# Mutating a minibinder against an IS3 family transposase

The target, from a Rothia IS3 family transposase: MDHRPDLVNRRFTADAPNRLWVADFTYVRTAGGFCYTAFITDVFSRKIVGWGVSSTMHTQGMPLMALKQALFEARRSVSGLTQVVHHSDRGSQYVAEDYTRELVQLGVWLSVGSTGDSYDNVLAESVNGAYKTELVRGRFFESVAQLGAATAGWVCWWNR

The starting minibinder: MTELEKLIQESKDTVREYVSLYQKFVADNPEYSEEDKEEIAINLLFQIGIHVLDKIEEYKRRQQ

Predicted complex (target, then binder):
Amino acid sequence: MDHRPDLVNRRFTADAPNRLWVADFTYVRTAGGFCYTAFITDVFSRKIVGWGVSSTMHTQGMPLMALKQALFEARRSVSGLTQVVHHSDRGSQYVAEDYTRELVQLGVWLSVGSTGDSYDNVLAESVNGAYKTELVRGRFFESVAQLGAATAGWVCWWNR
Amino acid sequence: MTELEKLIQESKDTVREYVSLYQKFVADNPEYSEEDKEEIAINLLFQIGIHVLDKIEEYKRRQQ
């Protein structure tokens, strides 16, 4: 029996930390314009293992720094880092040549919007949704720094 | 003021803003554990790094 009818509803799971990460971003309006928040979330623990806030999506800045943060912490775990899968949707920043080249050079397996991976997005959407309702909704942020500081506090809360 | 001087000043202003925001957080949330405060400080330092890298990248693009 093929899995075509059920692949859209299948859940992505992992049996240990740092085997499967979901990466996504969202945007938040500030007085200076839109800012972007990226989250890298571990599927097993559901913890945010890397994040950043920036007024830009330049590959060498926020997206790559969030990834390097996650890799640094994973490599320091007791068992070390095995091959981790990095999954994202079709966002252009996550399929950009510079980002994908760095990801591969860092030893991370790329996964982008495949049918077999279709509902790890549920976790990413849950993180983005909670971020928007719990931190962002009803607040006015004057700067990327103000948003970044508030996000740091929220991430600390999410991970406890 | 040159482009480089502007970007350096903007970076310093951003760092000062993050320091002030952390100091306010600590003052406003005395019930947070020292471990939580340390984790937040580390994350803010990482956020500062992102902003400095963004400004360096912007400067490089303007020079091309």
């Amino acid at each position: 029996m093929d899995h075509r009818p059920d692949l859209v509803n299948r859940r992505f799971t992992a049996d240990a930390p740092n085997r499967l990460w979901v990466a996504d971003f969202t945007y938040v309006r500030t007085a200076g314009g839109f800012c972007y928040t990226a989250f890298i979330t571990d599927v097993f623990s559901r913890k945010i293992v890397g994040w950043g806030v920036s007024s830009t999506m330049h590959t060498q800045g926020m997206p790559l720094m969030a990834l390097k943060q996650a890799l640094f912490e994973a490599r320091r775990s007791v068992s070390g880092l095995t091959q981790v899968v990095h999954h994202s949707d079709r966002g252009s920043q996550y399929v950009a040549e510079d980002y994908t080249r760095e990801l591969v050079q860092l030893g991370v397996w790329l996964s982008v919007g495949s049918t077999g991976d279709s509902y790890d997005n549920v976790l990413a959407e849950s993180v983005n949704g909670a971020y928007k309702t719990e931190l962002v909704r009803g607040r006015f942020f004057e700067s990327v720094a103000q948003l970044g500081a508030a996000t740091a506090g929220w991430v600390c809360w999410w991970n406890r | 003021m040159t482009e480089l001087e502007k970007l350096i000043q903007e970076s310093k202003d951003t760092v000062r803003e993050y320091v002030s925001l952390y100091q306010k957080f600590v003052a406003d949330n005395p019930e947070y554990s020292e471990e939580d405060k340390e984790e937040i400080a580390i994350n803010l330092l990482f956020q500062i790094g992102i902003h400095v890298l963004d400004k360096i990248e912007e400067y490089k693009r303007r020079q091309q």

The site combines a strand (target Trp51 to Ser54), a helix bearing Met62, Met65 and Gln69, and another running from Val144 past Cys156. The binder's second helix makes most of the contacts, while its first rests near target Ala145.

All structures and changes in binding here are computed, not measured. Each mutant is built on the best design so far and compared with it, and mutated residues always belong to the binder.

## 1. Glu17 and Phe46

What should leucine in place of Glu17 and valine in place of Phe46 do to binding? The prediction is that they weaken it. On the first helix, leucine still touches target Ala145 but cannot hydrogen-bond to Ser143. On the second, valine gives up most of the ring's packing against target Met65 and Gln69. Either loss could be responsible.

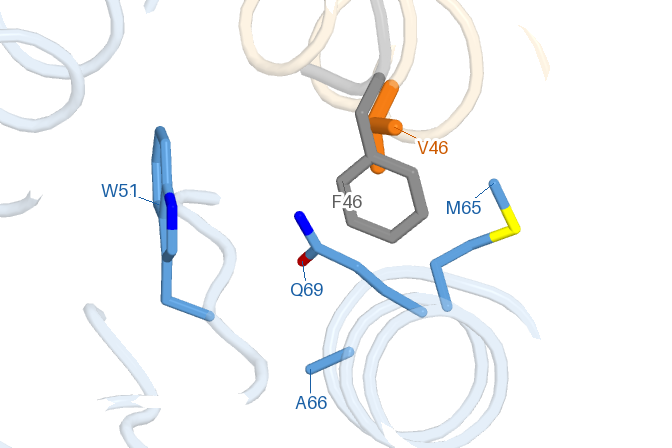
Valine replacing Phe46 near target Met65 and Gln69, with the old side chain gray, the new one orange and target residues blue. Each close-up shows one of several predicted models, with close polar atoms joined by dashes; the description keeps to bonds found in a majority of the models.

## 2. Glu17 and Ile50

How does a mutant with alanine in place of Glu17 and valine in place of Ile50 fare? About equally, by prediction. The hydrogen bond to target Ser143 goes again, while valine stays against target Met62 and Met65, trading Gly52 for Gly61. That bond may be dispensable, or new contacts elsewhere may compensate.

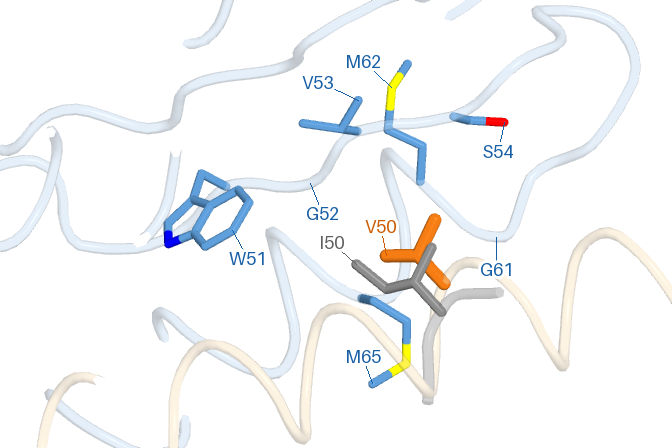
Valine replacing Ile50 among target Gly52, Gly61, Met62 and Met65.

## 3. Gln47

With methionine in place of Gln47, which way does predicted binding move? Downward, with no reliable pose. Glutamine, in the middle of the second helix, lies against target Trp51 and Gly52 and hydrogen-bonds to the backbone of Val53. Methionine has similar reach but no amide, so it probably cannot satisfy that strand.

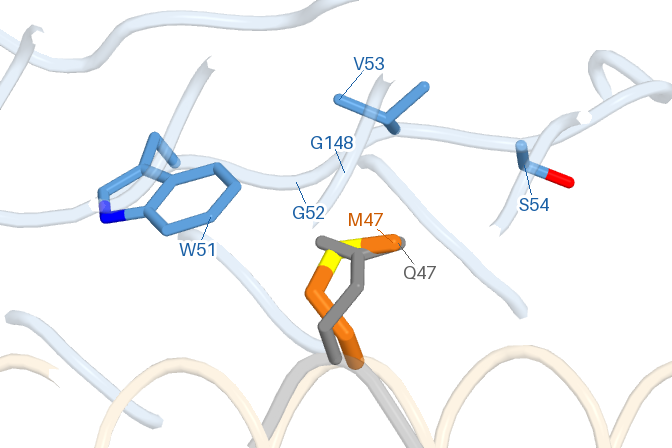
Methionine replacing Gln47 beside target Trp51, Gly52 and Val53.

## 4. Glu17

Is glycine in place of Glu17 expected to enhance or reduce affinity? To reduce it, and the complex cannot be modelled confidently. Glycine has no side chain to offer target Ser143 or Ala145. Since alanine was tolerated in mutant 2, the trouble may be a loosened first helix.

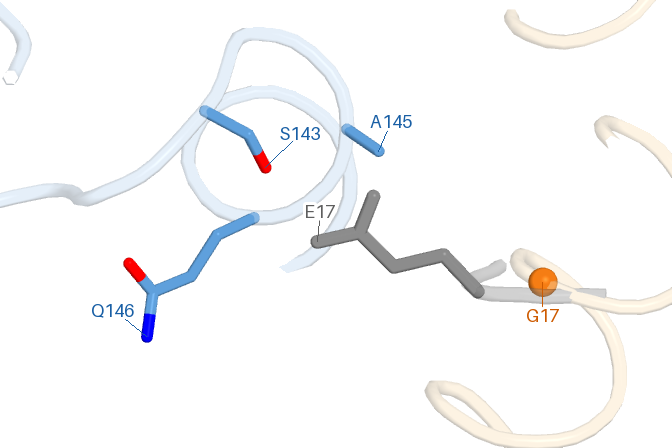
Glycine replacing Glu17 near target Ser143 and Ala145.

## 5. Tyr18 and Leu44

What would you expect from arginine in place of Tyr18 and alanine in place of Leu44? Much weaker predicted binding, with no dependable pose. The original residues cover target Ala145, Ala149 and Ala152. Such a flat, nonpolar patch plausibly suits neither a charge nor a shortened side chain, though the effects cannot be separated.

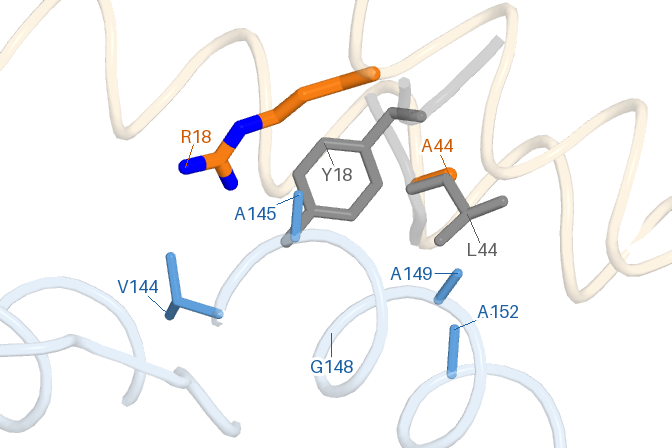
Arginine replacing Tyr18 and alanine replacing Leu44 near target Ala145, Ala149 and Ala152.

## 6. Asn43

How does glycine in place of Asn43 compare? It is predicted to fare far better, and becomes the best design so far. Asparagine presses against target Trp51, which glycine only grazes. Binder Phe46 now reaches target Lys68, Ile50 reaches Gly61, and His51 reaches Ala145. Removing the side chain may let the second helix settle more comfortably, despite some lost contacts.

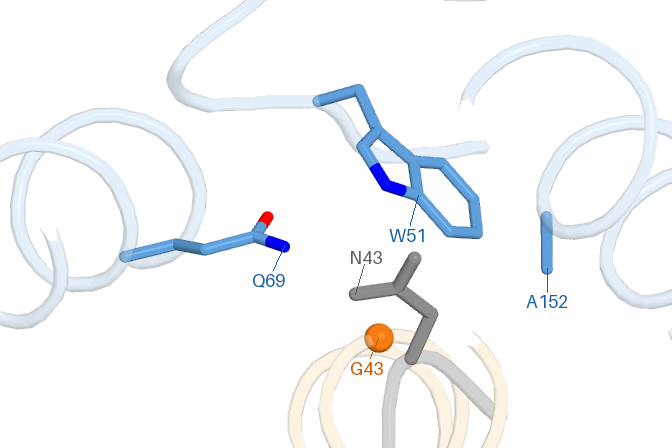
Glycine replacing Asn43 beside target Trp51 and Gln69.

## 7. Gly43 and Leu44

Where does binding go with isoleucine in place of Gly43 and glycine in place of Leu44? Sharply downward in the prediction, which finds no convincing pose. Isoleucine puts bulk back beside target Trp51, while glycine removes the leucine covering target Ala149 and Ala152. Crowding, lost packing or both could explain it.

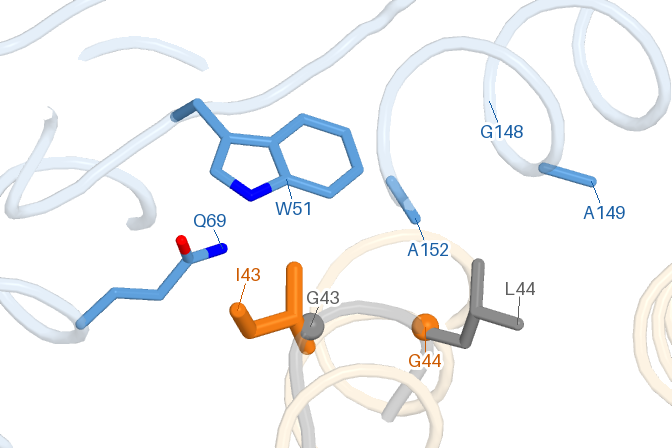
Isoleucine replacing Gly43 and glycine replacing Leu44 near target Trp51, Ala149 and Ala152.

## 8. Phe25 and His51

Should tryptophan in place of Phe25 and arginine in place of His51 raise or lower affinity? Neither is expected. Both rings at position 25, on the first helix, merely brush target Gly153. Arginine keeps histidine's contact with target Val144, though not with Ala145.

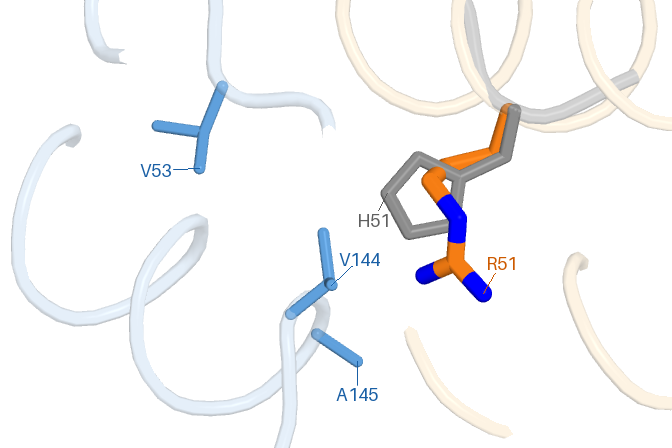
Arginine replacing His51 near target Val144 and Ala145.

## 9. Ile50

What might tyrosine in place of Ile50 do? It is predicted to weaken binding. Isoleucine nestles among target Gly52, Gly61, Met62 and Met65, but tyrosine holds only Met65, and binder Asp54 loses its hydrogen bond to target Ser54. With valine tolerated earlier, the ring looks too large for this hollow.

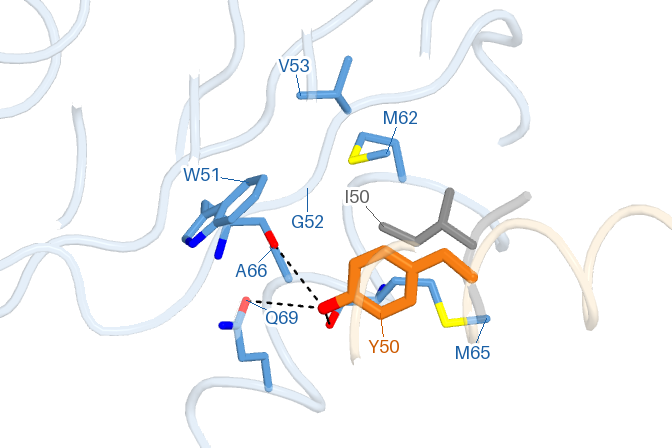
Tyrosine replacing Ile50 near target Gly52, Met62 and Met65.

## 10. Glu39 and Ile40

How does the design fare with glutamine in place of Glu39 and valine in place of Ile40? Much the same, as modelled. Early in the second helix, glutamate has no stable partner, and glutamine only skims target Cys156 and Asn159. Valine loses target Gly153 but keeps Ala152 and Cys156, apparently enough.

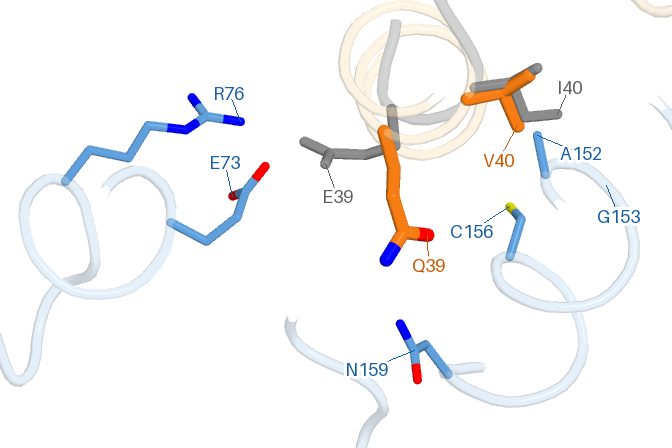
Glutamine replacing Glu39 and valine replacing Ile40 near target Ala152, Cys156 and Asn159.

## 11. Arg61

Which way does leucine in place of Arg61 push binding? The prediction stays flat. Arginine hydrogen-bonds to target His58, which leucine hardly reaches. Near the binder's end, that bond probably competes with water and adds little.

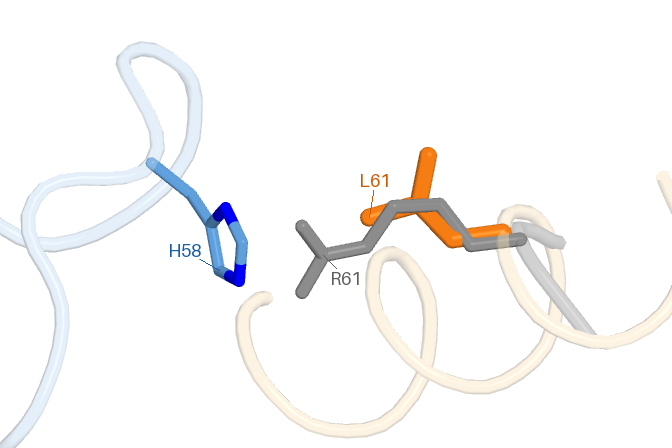
Leucine replacing Arg61 beside target His58.

## 12. Tyr32 and Glu39

Would valine in place of Tyr32 and glutamine in place of Glu39 enhance or reduce affinity? Little change is expected. Tyrosine, in the binder's loop, leans on target Cys156 and Arg160, whereas neither new residue makes a lasting contact. The loop's contribution seems modest.

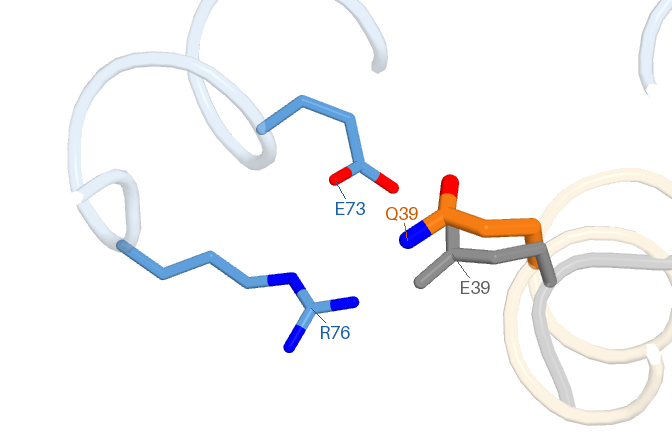
Glutamine replacing Glu39, with target Glu73 and Arg76.

## 13. Gly43

What do you expect histidine in place of Gly43 to do? It greatly weakens predicted binding. Histidine packs against target Trp51 and even hydrogen-bonds to it, but binder Ile40, Phe46 and Ile50 all lose contacts. As asparagine also trails glycine, bulk here probably props the helix away from its best fit.

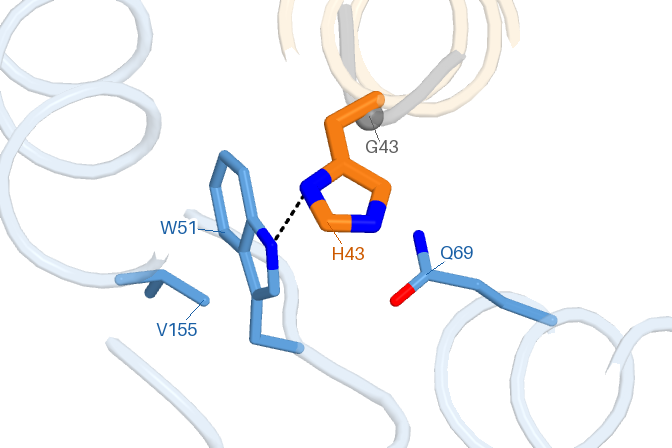
Histidine replacing Gly43 beside target Trp51 and Gln69.

## 14. Glu39 and His51

How do glutamine in place of Glu39 and arginine in place of His51 fare together? They are predicted to roughly match the best design so far. Glutamine now touches target Cys156 and hydrogen-bonds to Asn159, while arginine keeps target Val144 and loses Ala145. The new bond brings no evident net gain.

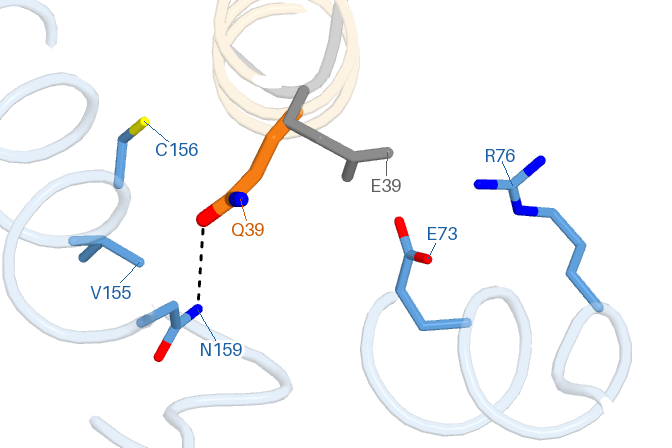
Glutamine replacing Glu39 near target Cys156 and Asn159.

## 15. Gln47 and Glu58

Given threonine in place of Gln47 and isoleucine in place of Glu58, where does binding head? Downward, by prediction. Threonine scarcely reaches target Trp51 and Val53, and the backbone hydrogen bond disappears. Position 58 has no steady contact either way, so position 47 is the likelier cause, echoing mutant 3.

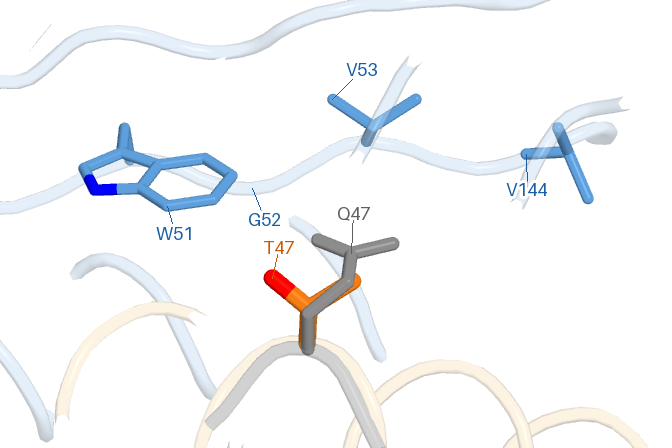
Threonine replacing Gln47 near target Trp51 and Val53.

## 16. Phe46

Is aspartate in place of Phe46 likely to enhance or reduce affinity? It is expected to reduce it. The ring spans target Met65, Lys68, Gln69 and Phe72, while aspartate reaches only Met65. A short, charged side chain is presumably a poor cover for this broad surface, even with a lysine nearby.

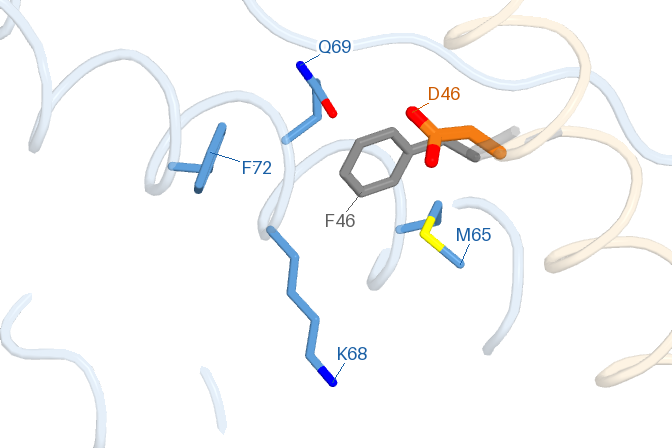
Aspartate replacing Phe46 near target Met65, Lys68, Gln69 and Phe72.

## 17. Phe25 and Glu39

What should tryptophan in place of Phe25 and glutamine in place of Glu39 do? They strengthen predicted binding, and both join the best design so far. Tryptophan still only brushes target Gly153, and glutamine gains packing against target Cys156, while some contacts elsewhere fade. The contacts don't explain the gain well, and neither mutation can claim it, since each has appeared only in pairs, all previously neutral.

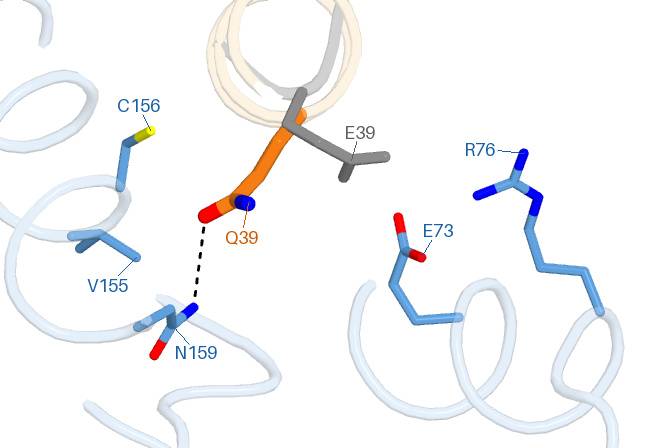
Glutamine replacing Glu39 near target Val155, Cys156 and Asn159.

## 18. Gly49 and His51

How does a mutant with glutamine in place of Gly49 and arginine in place of His51 compare? About evenly, in the prediction. Glutamine packs against target Met65, which glycine only grazes, and arginine retains target Val144. Binder Glu17 loses its bond to target Ser143, so small gains and losses may cancel.

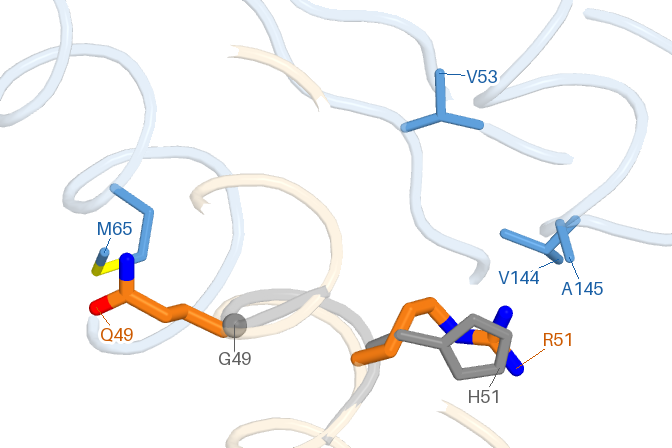
Glutamine replacing Gly49 and arginine replacing His51 near target Met65 and Val144.

## What this target wants

The best design overall is mutant 17, carrying Trp25, Gln39 and Gly43: MTELEKLIQESKDTVREYVSLYQKWVADNPEYSEEDKEQIAIGLLFQIGIHVLDKIEEYKRRQQ

It is predicted to bind far better than the start, with a confidently modelled interface.

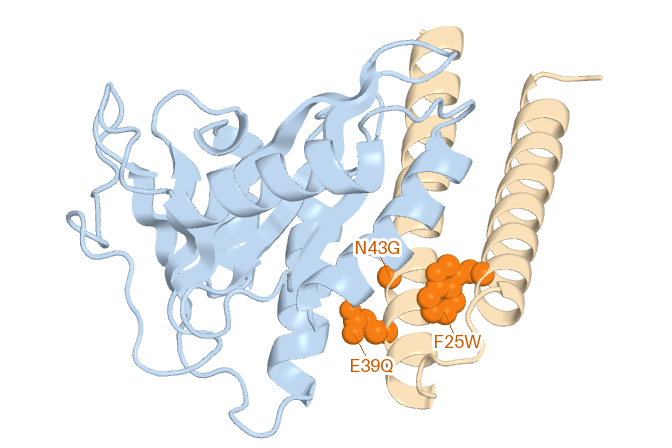
The final complex, with the target pale blue, the binder pale orange and side chains that differ from the start as orange spheres.

The predictions favor a second helix with room to settle beside target Trp51, and glycine is the best residue tried at binder position 43. Around it, they favor glutamine at 47 to meet the backbone of target Val53, an aromatic ring at 46 across target Lys68, Gln69 and Phe72, and a compact, branched hydrophobe at 50 against target Met62 and Met65.

Binder Leu44 and Tyr18 look worth keeping over the target's alanines, although they were changed only in pairs. Trp25 and Gln39 are favored together, while positions 32, 51 and 61 appear forgiving. The predictions argue against bulk at 43 or 50, charge at 46, glycine at 17, and losing the amide at 47.